A histidine sits amid the helices of this site on a fabid glutathione transferase, offering a polar ring beside a patch of leucines. A 63-residue minibinder lays its second and third helices across it.

Target: MISQDPKKMAIIGVWLEVEAHQFDPAASKLTWELGIKHLLGMPTDPAVVEENEVKLAKVLDIYEGRLVQSKYLAFDSFTLADLHHLPNLQYLMGTQSWELFESRPHVSAWVTDIMARPAWSKVVAMKR

Starting binder: MSELEKLLDELFEILAERGNSFVIKDLKLLYKAYFEDEEDEDAESIEEEYREYAERTIRKYRR

Computed backbone of the complex, before any changes:
């Protein structure tokens, strides 16, 4: 009962802030340059990709260390903190940036786990 | 699910000011998927976490 434990909700909140302020800024730029631009037939800006892959790699190093200690980012069960990563992960899968996730064993296991969730599969199906 | 849908709309107006619209749109759809699927193993905990997160975020915006 996560909602009845204020300490656990505070930890979930911390990782939600990490996602919003560290992961998402870098991942969203890469999603735009590599995922969305490709779909629209627009050219990638290699300088933006290079800069944001450096930023994303630093975030994923922190995640790798955390995921050695915990099955999921905030807790040892799936929470909102993991959930918020799913849109960017879906766009980045299949791009050159996916190597950053796959090269980190615990990050790789984590993205595989959370991207297989049935609710996310339903969202992916609605989009095509 | 009218009350959750209204809460979702209010929260996501706030989040849209801060984020990438295509990422935010997909996230909103994912929350709806959890709210609409009572059989999903994670649904109850996600709804509980969402209500607390949304309440805090909306309260912050209204200050």
């Amino acid at each position: 009962m996560i909602s009845q434990d204020p300490k656990k909700m505070a930890i979930i909140g911390v990782w939600l802030e990490v996602e919003a302020h560290q992961f998402d800024p870098a991942a969203s730029k890469l999603t735009w340059e590599l995922g969305i631009k490709h779909l629209l037939g627009m050219p990638t800006d290699p300088a933006v990709v290079e800069e944001n892959e450096v930023k994303l790699a630093k975030v994923l190093d922190i995640y790798e260390g955390r995921l050695v200690q915990s099955k999921y980012l905030a807790f040892d069960s799936f929470t909102l903190a993991d959930l918020h990563h799913l849109p960017n992960l879906q766009y980045l899968m299949g791009t050159q940036s996916w190597e950053l996730f796959e090269s980190r064993p615990h990050v790789s296991a984590w993205v595989t786990d959370i991207m297989a969730r049935p609710a996310w599969s339903k969202v992916v199906a609605m989009k095509r | 699910m009218s009350e959750l849908e209204k809460l979702l709309d209010e929260l996501f107006e706030i989040l849209a000011e801060r984020g990438n619209s295509f990422v935010i749109k997909d996230l909103k759809l994912l929350y709806k998927a959890y709210f609409e699927d009572e059989e999903d193993e994670d649904a109850e905990s996600i709804e509980e976490e969402y209500r607390e997160y949304a309440e805090r975020t909306i309260r912050k915006y209204r200050r």

That histidine is the target's H84. Nothing here is measured: structures and outcomes alike are computed. Each mutant adds swaps to the running best binder, and they carry forward only if predicted binding improves.

The binder's L27, in helix 2, touches target H84, while E49, in helix 3, hydrogen-bonds to the backbone of target L80. Can you tell whether L27R+E49Q gains or loses predicted affinity? It loses affinity. R27 forms a salt bridge with target E19, and Q49 keeps the old contacts, so the contacts do not explain the loss.

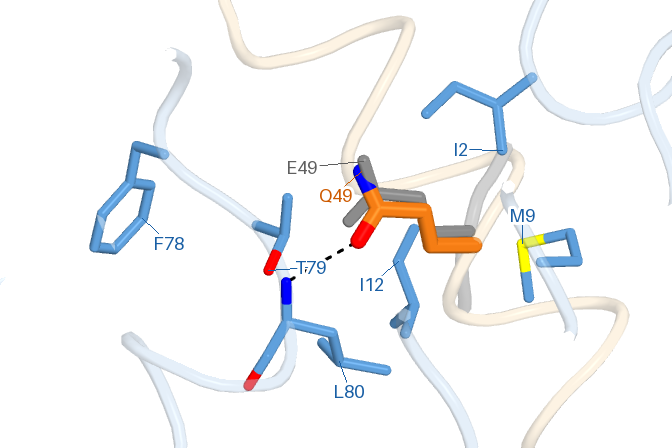
E49Q near target M9, I12 and L80, with the old side chain gray, the new orange and target residues blue. These views use one predicted model apiece and draw its polar contacts as dashes; the text follows the consensus of the predictions, so the two can differ.

In helix 2, F22 rests against target W32, I36 and Y91, and Y31 hydrogen-bonds to target H84. Does F22S+Y31M+E49R improve modelled binding? No, it makes it far worse. No reliable pose emerges; removing two aromatic rings and reversing a charge could each contribute.

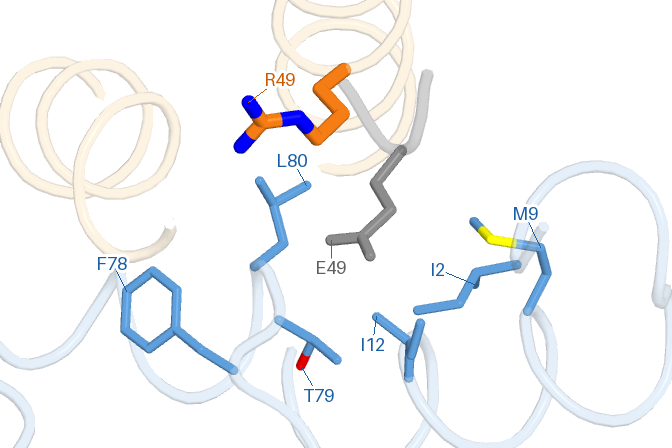
E49R laid onto the earlier pose, near target M9, T79 and L80.

Binder Y50, in helix 3, only grazes target L80, and L27 still meets target H84. Does L27R+Y50I leave predicted binding unchanged? No, it rises greatly, and this becomes the running best. R27 pairs with target E19 while touching H84, and I50 settles against L80. Since L27R also appeared in a losing mutant, isoleucine's hydrophobic fit may matter, though neither swap is tested alone.

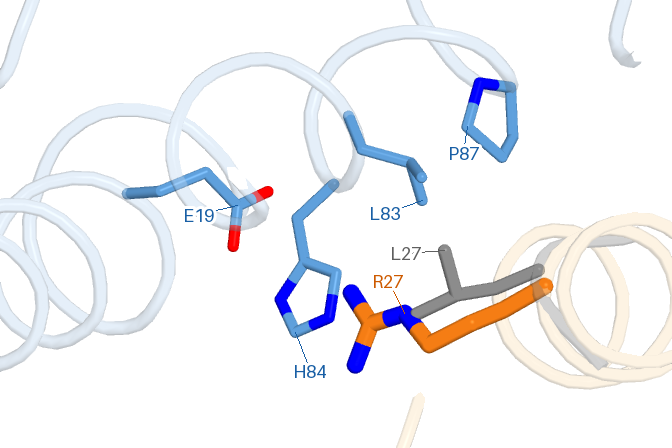
L27R beside target E19 and H84.

Binder L30 nestles among target L83, L86, A119, W120 and V123. Loop residue D37 pairs with target K122, and I46 in helix 3 touches target F78, T79 and L83. Is L30Y+D37T+I46F predicted to harm or help? To harm, severely. The binder cannot be placed with confidence, perhaps because the larger rings crowd their pockets while threonine gives up a charge pair.

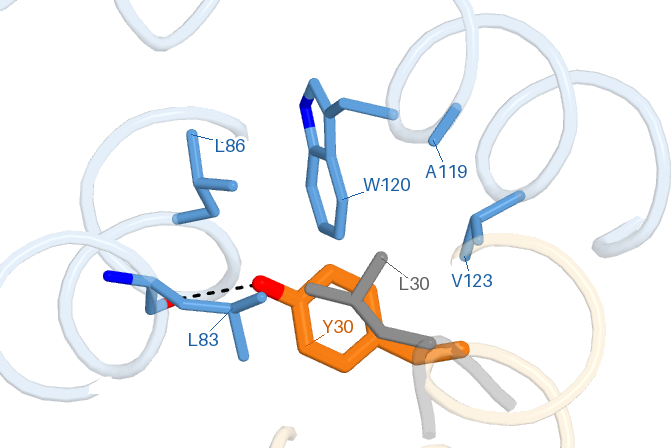
L30Y among target L83, L86, W120 and V123.

Along helix 2, L29 touches target V123, and F22 reaches target Y91. Quick question: does F22I+L29D bind better in the model? No, it binds worse. I22 trades target Y91 for S28, and D29 scarcely reaches V123. A carboxylate is probably a poor partner for that valine.

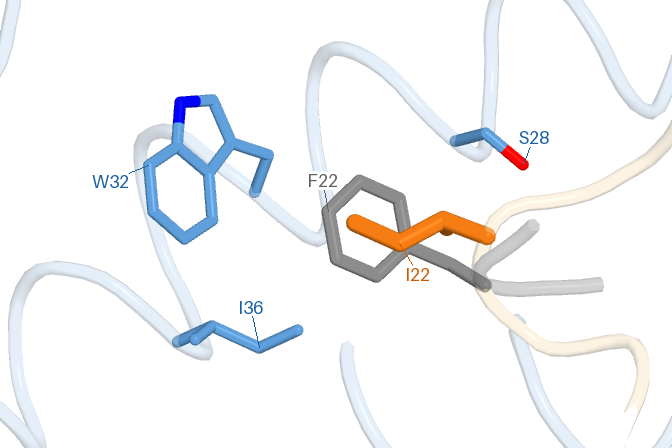
F22I near target S28, W32 and I36, with the old binder laid onto the new pose.

Also in helix 2, D26 forms a salt bridge with target K127, while K25 has no lasting contact. Is K25E+D26L expected to increase affinity? No, little change is expected, and the running best stays. E25 takes over the salt bridge, and L26 adds contact with target Y91. The relocated acid may compensate for the one removed.

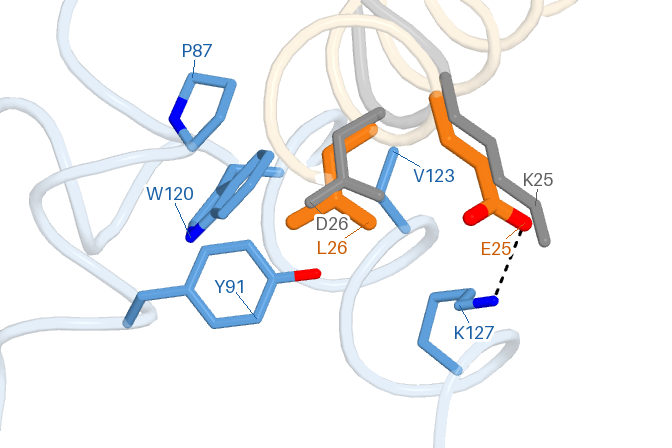
D26L and K25E near target P87, Y91 and K127.

Binder L30 occupies its hydrophobic pocket, and E49 lies along target M9, I12, T79 and L80. Would you expect L30M+E49F to gain or lose affinity? It is predicted to lose a great deal. M30 drops target A119 and V123, while F49 reaches target Q4 but forfeits the hydrogen bond to L80. Both losses plausibly count.

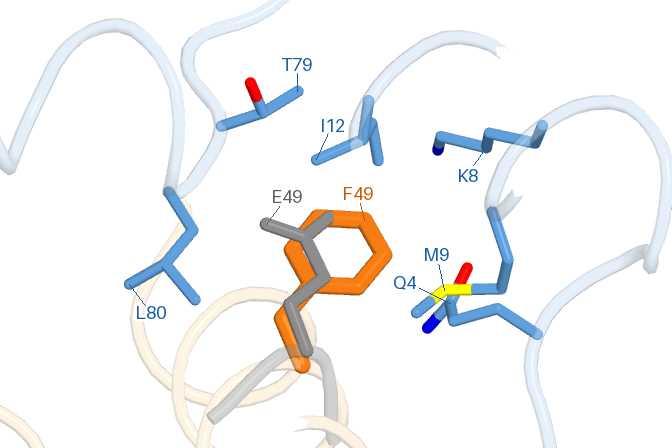
E49F beside target Q4, M9 and L80.

In helix 2, V23 touches target P87, and R27 holds target E19. Does V23Y+R27N improve computed binding? No, it makes it much worse. There is no trustworthy pose to inspect, but short, neutral asparagine cannot replace the salt bridge, and tyrosine may be hard to accommodate.

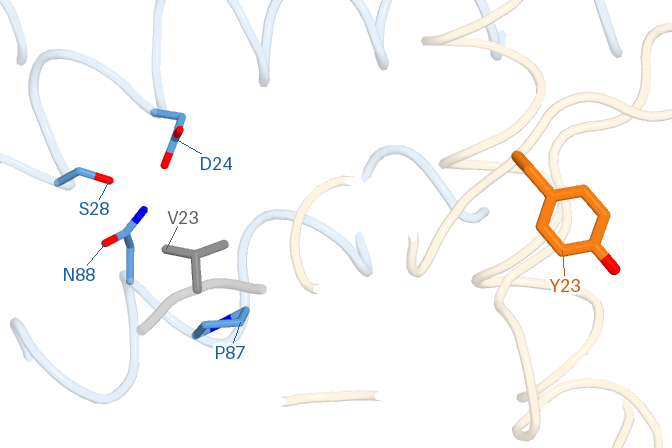
V23Y laid onto the earlier pose, near target D24, P87 and N88.

Binder F22 and V23 cover target W32, I36, Y91 and P87, while I46 spans target F78, T79 and L83. Does F22M+V23F+I46V leave predicted binding unchanged? No, it goes down. F23 adds target T31, N88 and Y91, but M22 only brushes the surface and V46 retains just F78. The new packing apparently fails to repay what is lost.

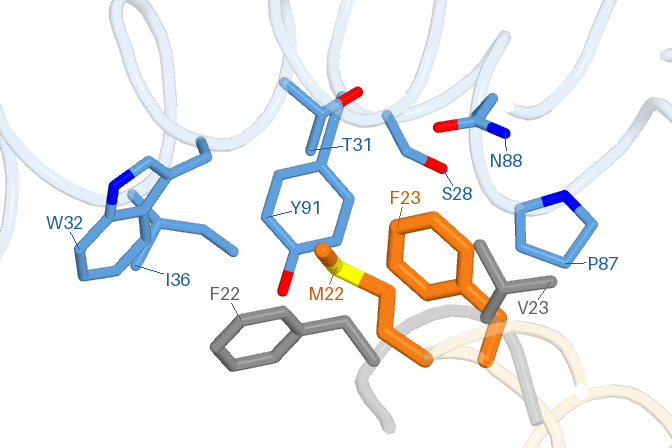
V23F and F22M near target T31, I36, P87 and Y91.

Binder D26 pairs with target K127, A33 in helix 2 touches target A119, and loop residue E38 has no steady partner. Is D26W+A33D+E38Y harmful or helpful to the modelled complex? Harmful. W26 packs more widely, D33 pairs with target K122, and Y38 hydrogen-bonds to the backbone of A119. Losing the K127 salt bridge, this time without replacement, may outweigh those gains.

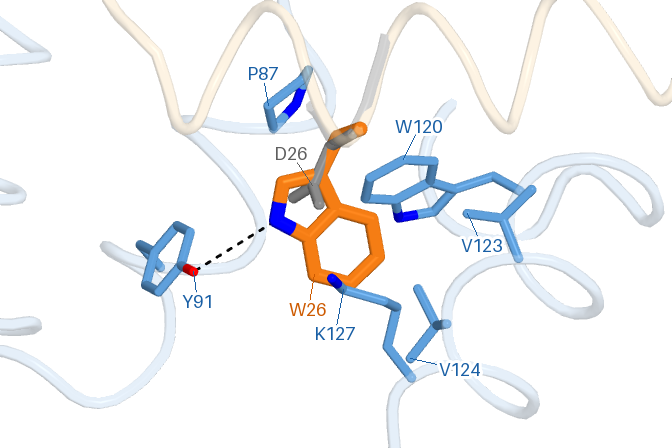
D26W against target Y91, W120 and K127.

Loop residue N20 hydrogen-bonds to target S28, F22 lies on target W32, I36 and Y91, and R56 in helix 3 skims target G13, L16 and E17. Does N20W+F22V+R56K make a better binder in the prediction? No, a far worse one. Neither W20 nor K56 keeps a steady contact, and V22 exchanges both aromatic partners for target S28 and T31. Tryptophan's bulk seems to buy nothing here.

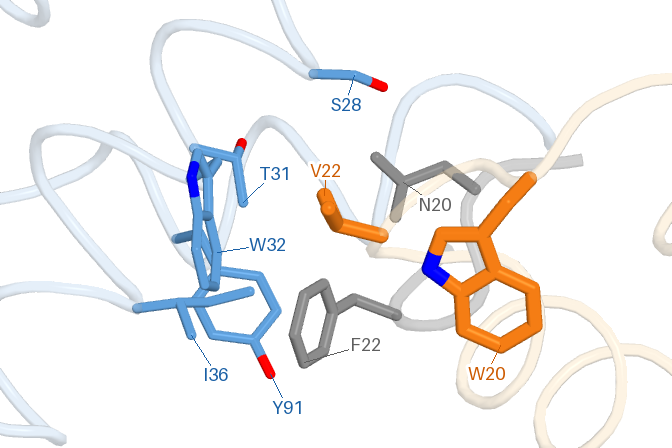
F22V and N20W near target S28, W32 and Y91.

Binder D9, in helix 1, has no regular target contact, whereas F22 meets the aromatic patch and E49 the backbone of target L80. Is D9N+F22E+E49Q expected to increase affinity? No, it is expected to stay about level, so the swaps are dropped. N9 remains unengaged, E22 still touches target I36 and Y91, and Q49 keeps the hydrogen bond. Those retained contacts may cushion the changes in charge.

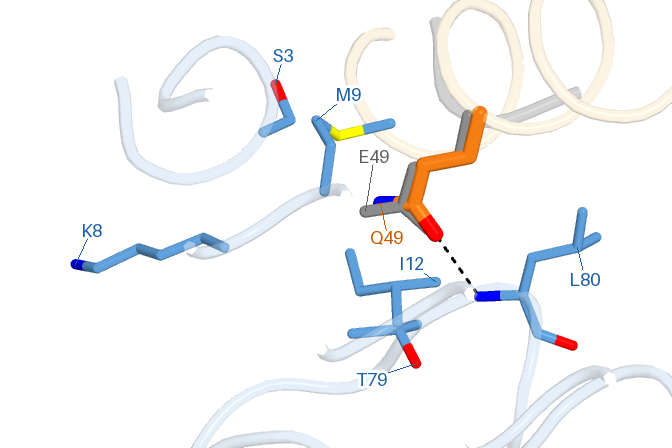
E49Q beside target M9, I12, T79 and L80.

Binder F22 touches target W32, I46 reaches target T79 and L83, and E49 accepts its backbone hydrogen bond. Can you say whether F22Y+I46V+E49K gains or loses predicted affinity? It loses heavily. All of those contacts disappear, though others survive. Valine is probably too short, and lysine's charged amine cannot accept a hydrogen bond.

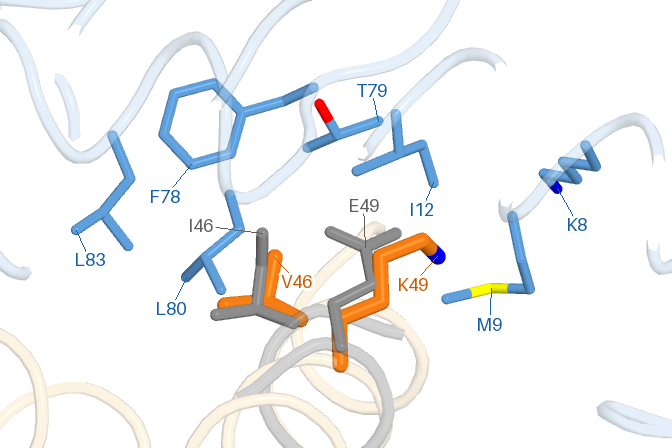
E49K and I46V near target F78, T79, L80 and L83.

Binder R27 and D37 pair with target E19 and K122 respectively, and A33 sits on target A119. Does R27M+A33P+D37L improve modelled binding? No, it makes it far worse. Both salt bridges vanish, the pose shifts, and binder F22 leaves target W32 and I36. Proline may also distort helix 2.

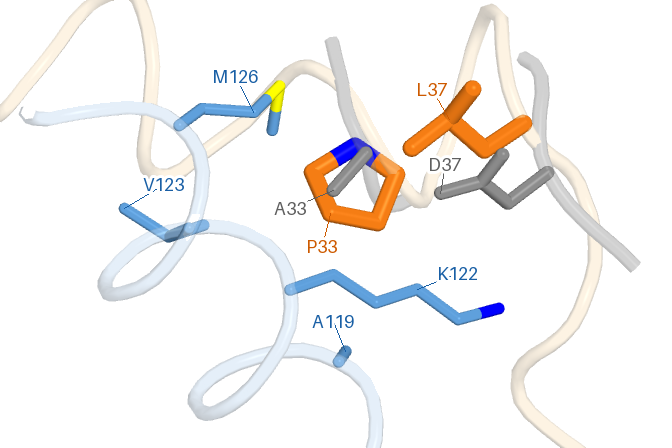
A33P and D37L near target A119, K122 and V123.

Binder L30 fills the pocket by target W120, F35 in helix 2 has no stable contact, and E52 in helix 3 touches target M9. Does L30V+F35I+E52D leave predicted binding unchanged? No, it goes up, giving a new running best. V30 keeps target L83, W120 and V123, I35 stays unengaged, and D52 still meets M9. Elsewhere, binder Y34 gains target F78, and binder E48 and E49 gain contacts with target Q4. Smaller side chains may let the helices settle differently, though no single swap can take the credit.

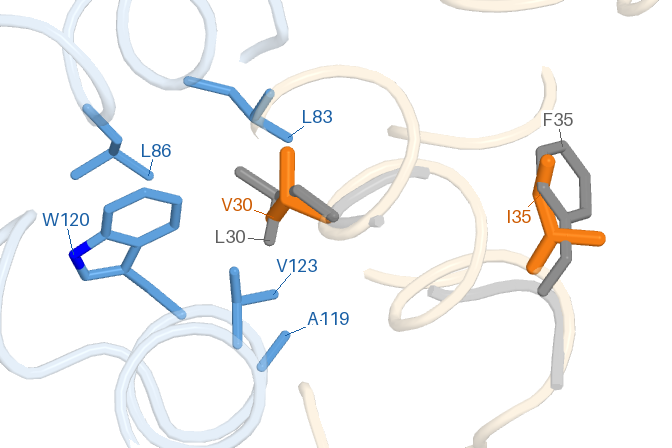
L30V and F35I with target L83, W120 and V123.

Binder F22 now touches target S28, T31, I36 and Y91, and D26 still pairs with target K127. Is F22E+D26L predicted to be harmful or helpful? Harmful. E22 keeps only I36 and Y91, L26 gains Y91 but loses the salt bridge, and binder S45 and E48 lose hydrogen bonds to target Q4. Each swap appeared earlier in a neutral mutant, but here there is no E25 to pair with K127, which may explain the difference.

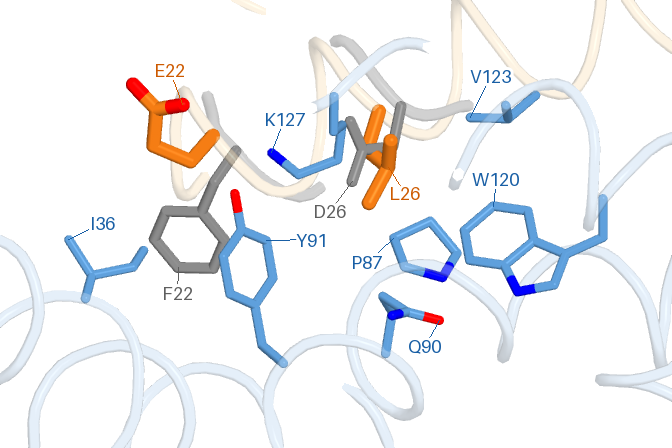
D26L and F22E near target I36, Y91 and K127.

Loop residue D42 pairs with target R117, E48 in helix 3 hydrogen-bonds to target Q4, and F22 rests by target I36 and Y91. Does F22Y+D42E+E48M bind better in the model? No, it binds far worse. With no dependable pose the cause is uncertain, although methionine cannot reproduce glutamate's hydrogen bonds.

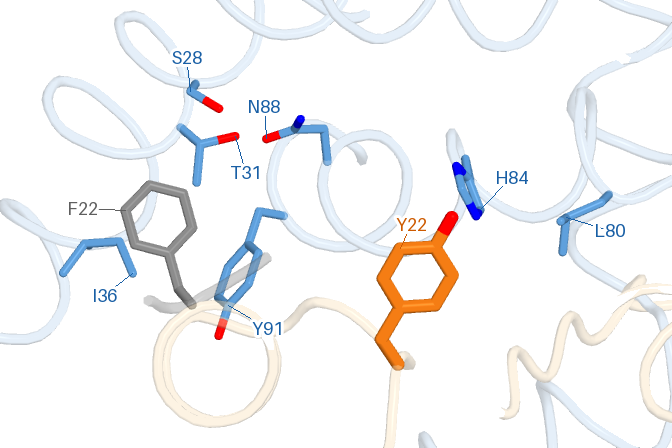
F22Y laid onto the earlier pose, near target S28, T31, I36 and Y91.

The overall best carries L27R+L30V+F35I+Y50I+E52D and is predicted to bind far better than the start, with a confidently modelled interface.

Final binder: MSELEKLLDELFEILAERGNSFVIKDRKLVYKAYIEDEEDEDAESIEEEIRDYAERTIRKYRR

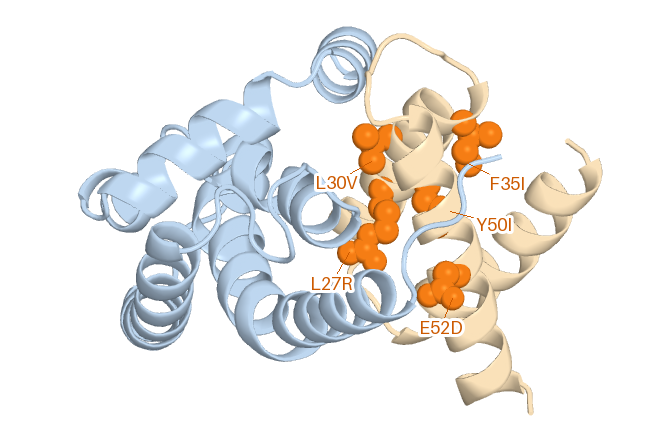
The whole final complex, with the target pale blue, the binder pale orange and side chains that differ from the start as orange spheres.

The predictions favor a hydrophobic center ringed by polar partners. On binder helix 2, that means arginine at 27 for target E19 and H84, tyrosine at 31 for H84, and compact valine at 30 against target L83, W120 and V123, with binder Y34 alongside. Phenylalanine at 22 suits target I36 and Y91, although glutamate is tolerated in one combination. On helix 3, they favor isoleucines at 46 and 50 over target F78, L83 and L80, and a hydrogen-bond acceptor at 49 for the L80 backbone.

Around the rim, the favored design keeps acids facing the target: D26 for K127, D37 for K122, D42 for R117 and E48 for Q4. Because swaps always come in groups, the cautions are inferences: avoid larger side chains at binder position 30, positive charge at 49, proline within helix 2, and giving up a salt bridge merely to add hydrophobic contact.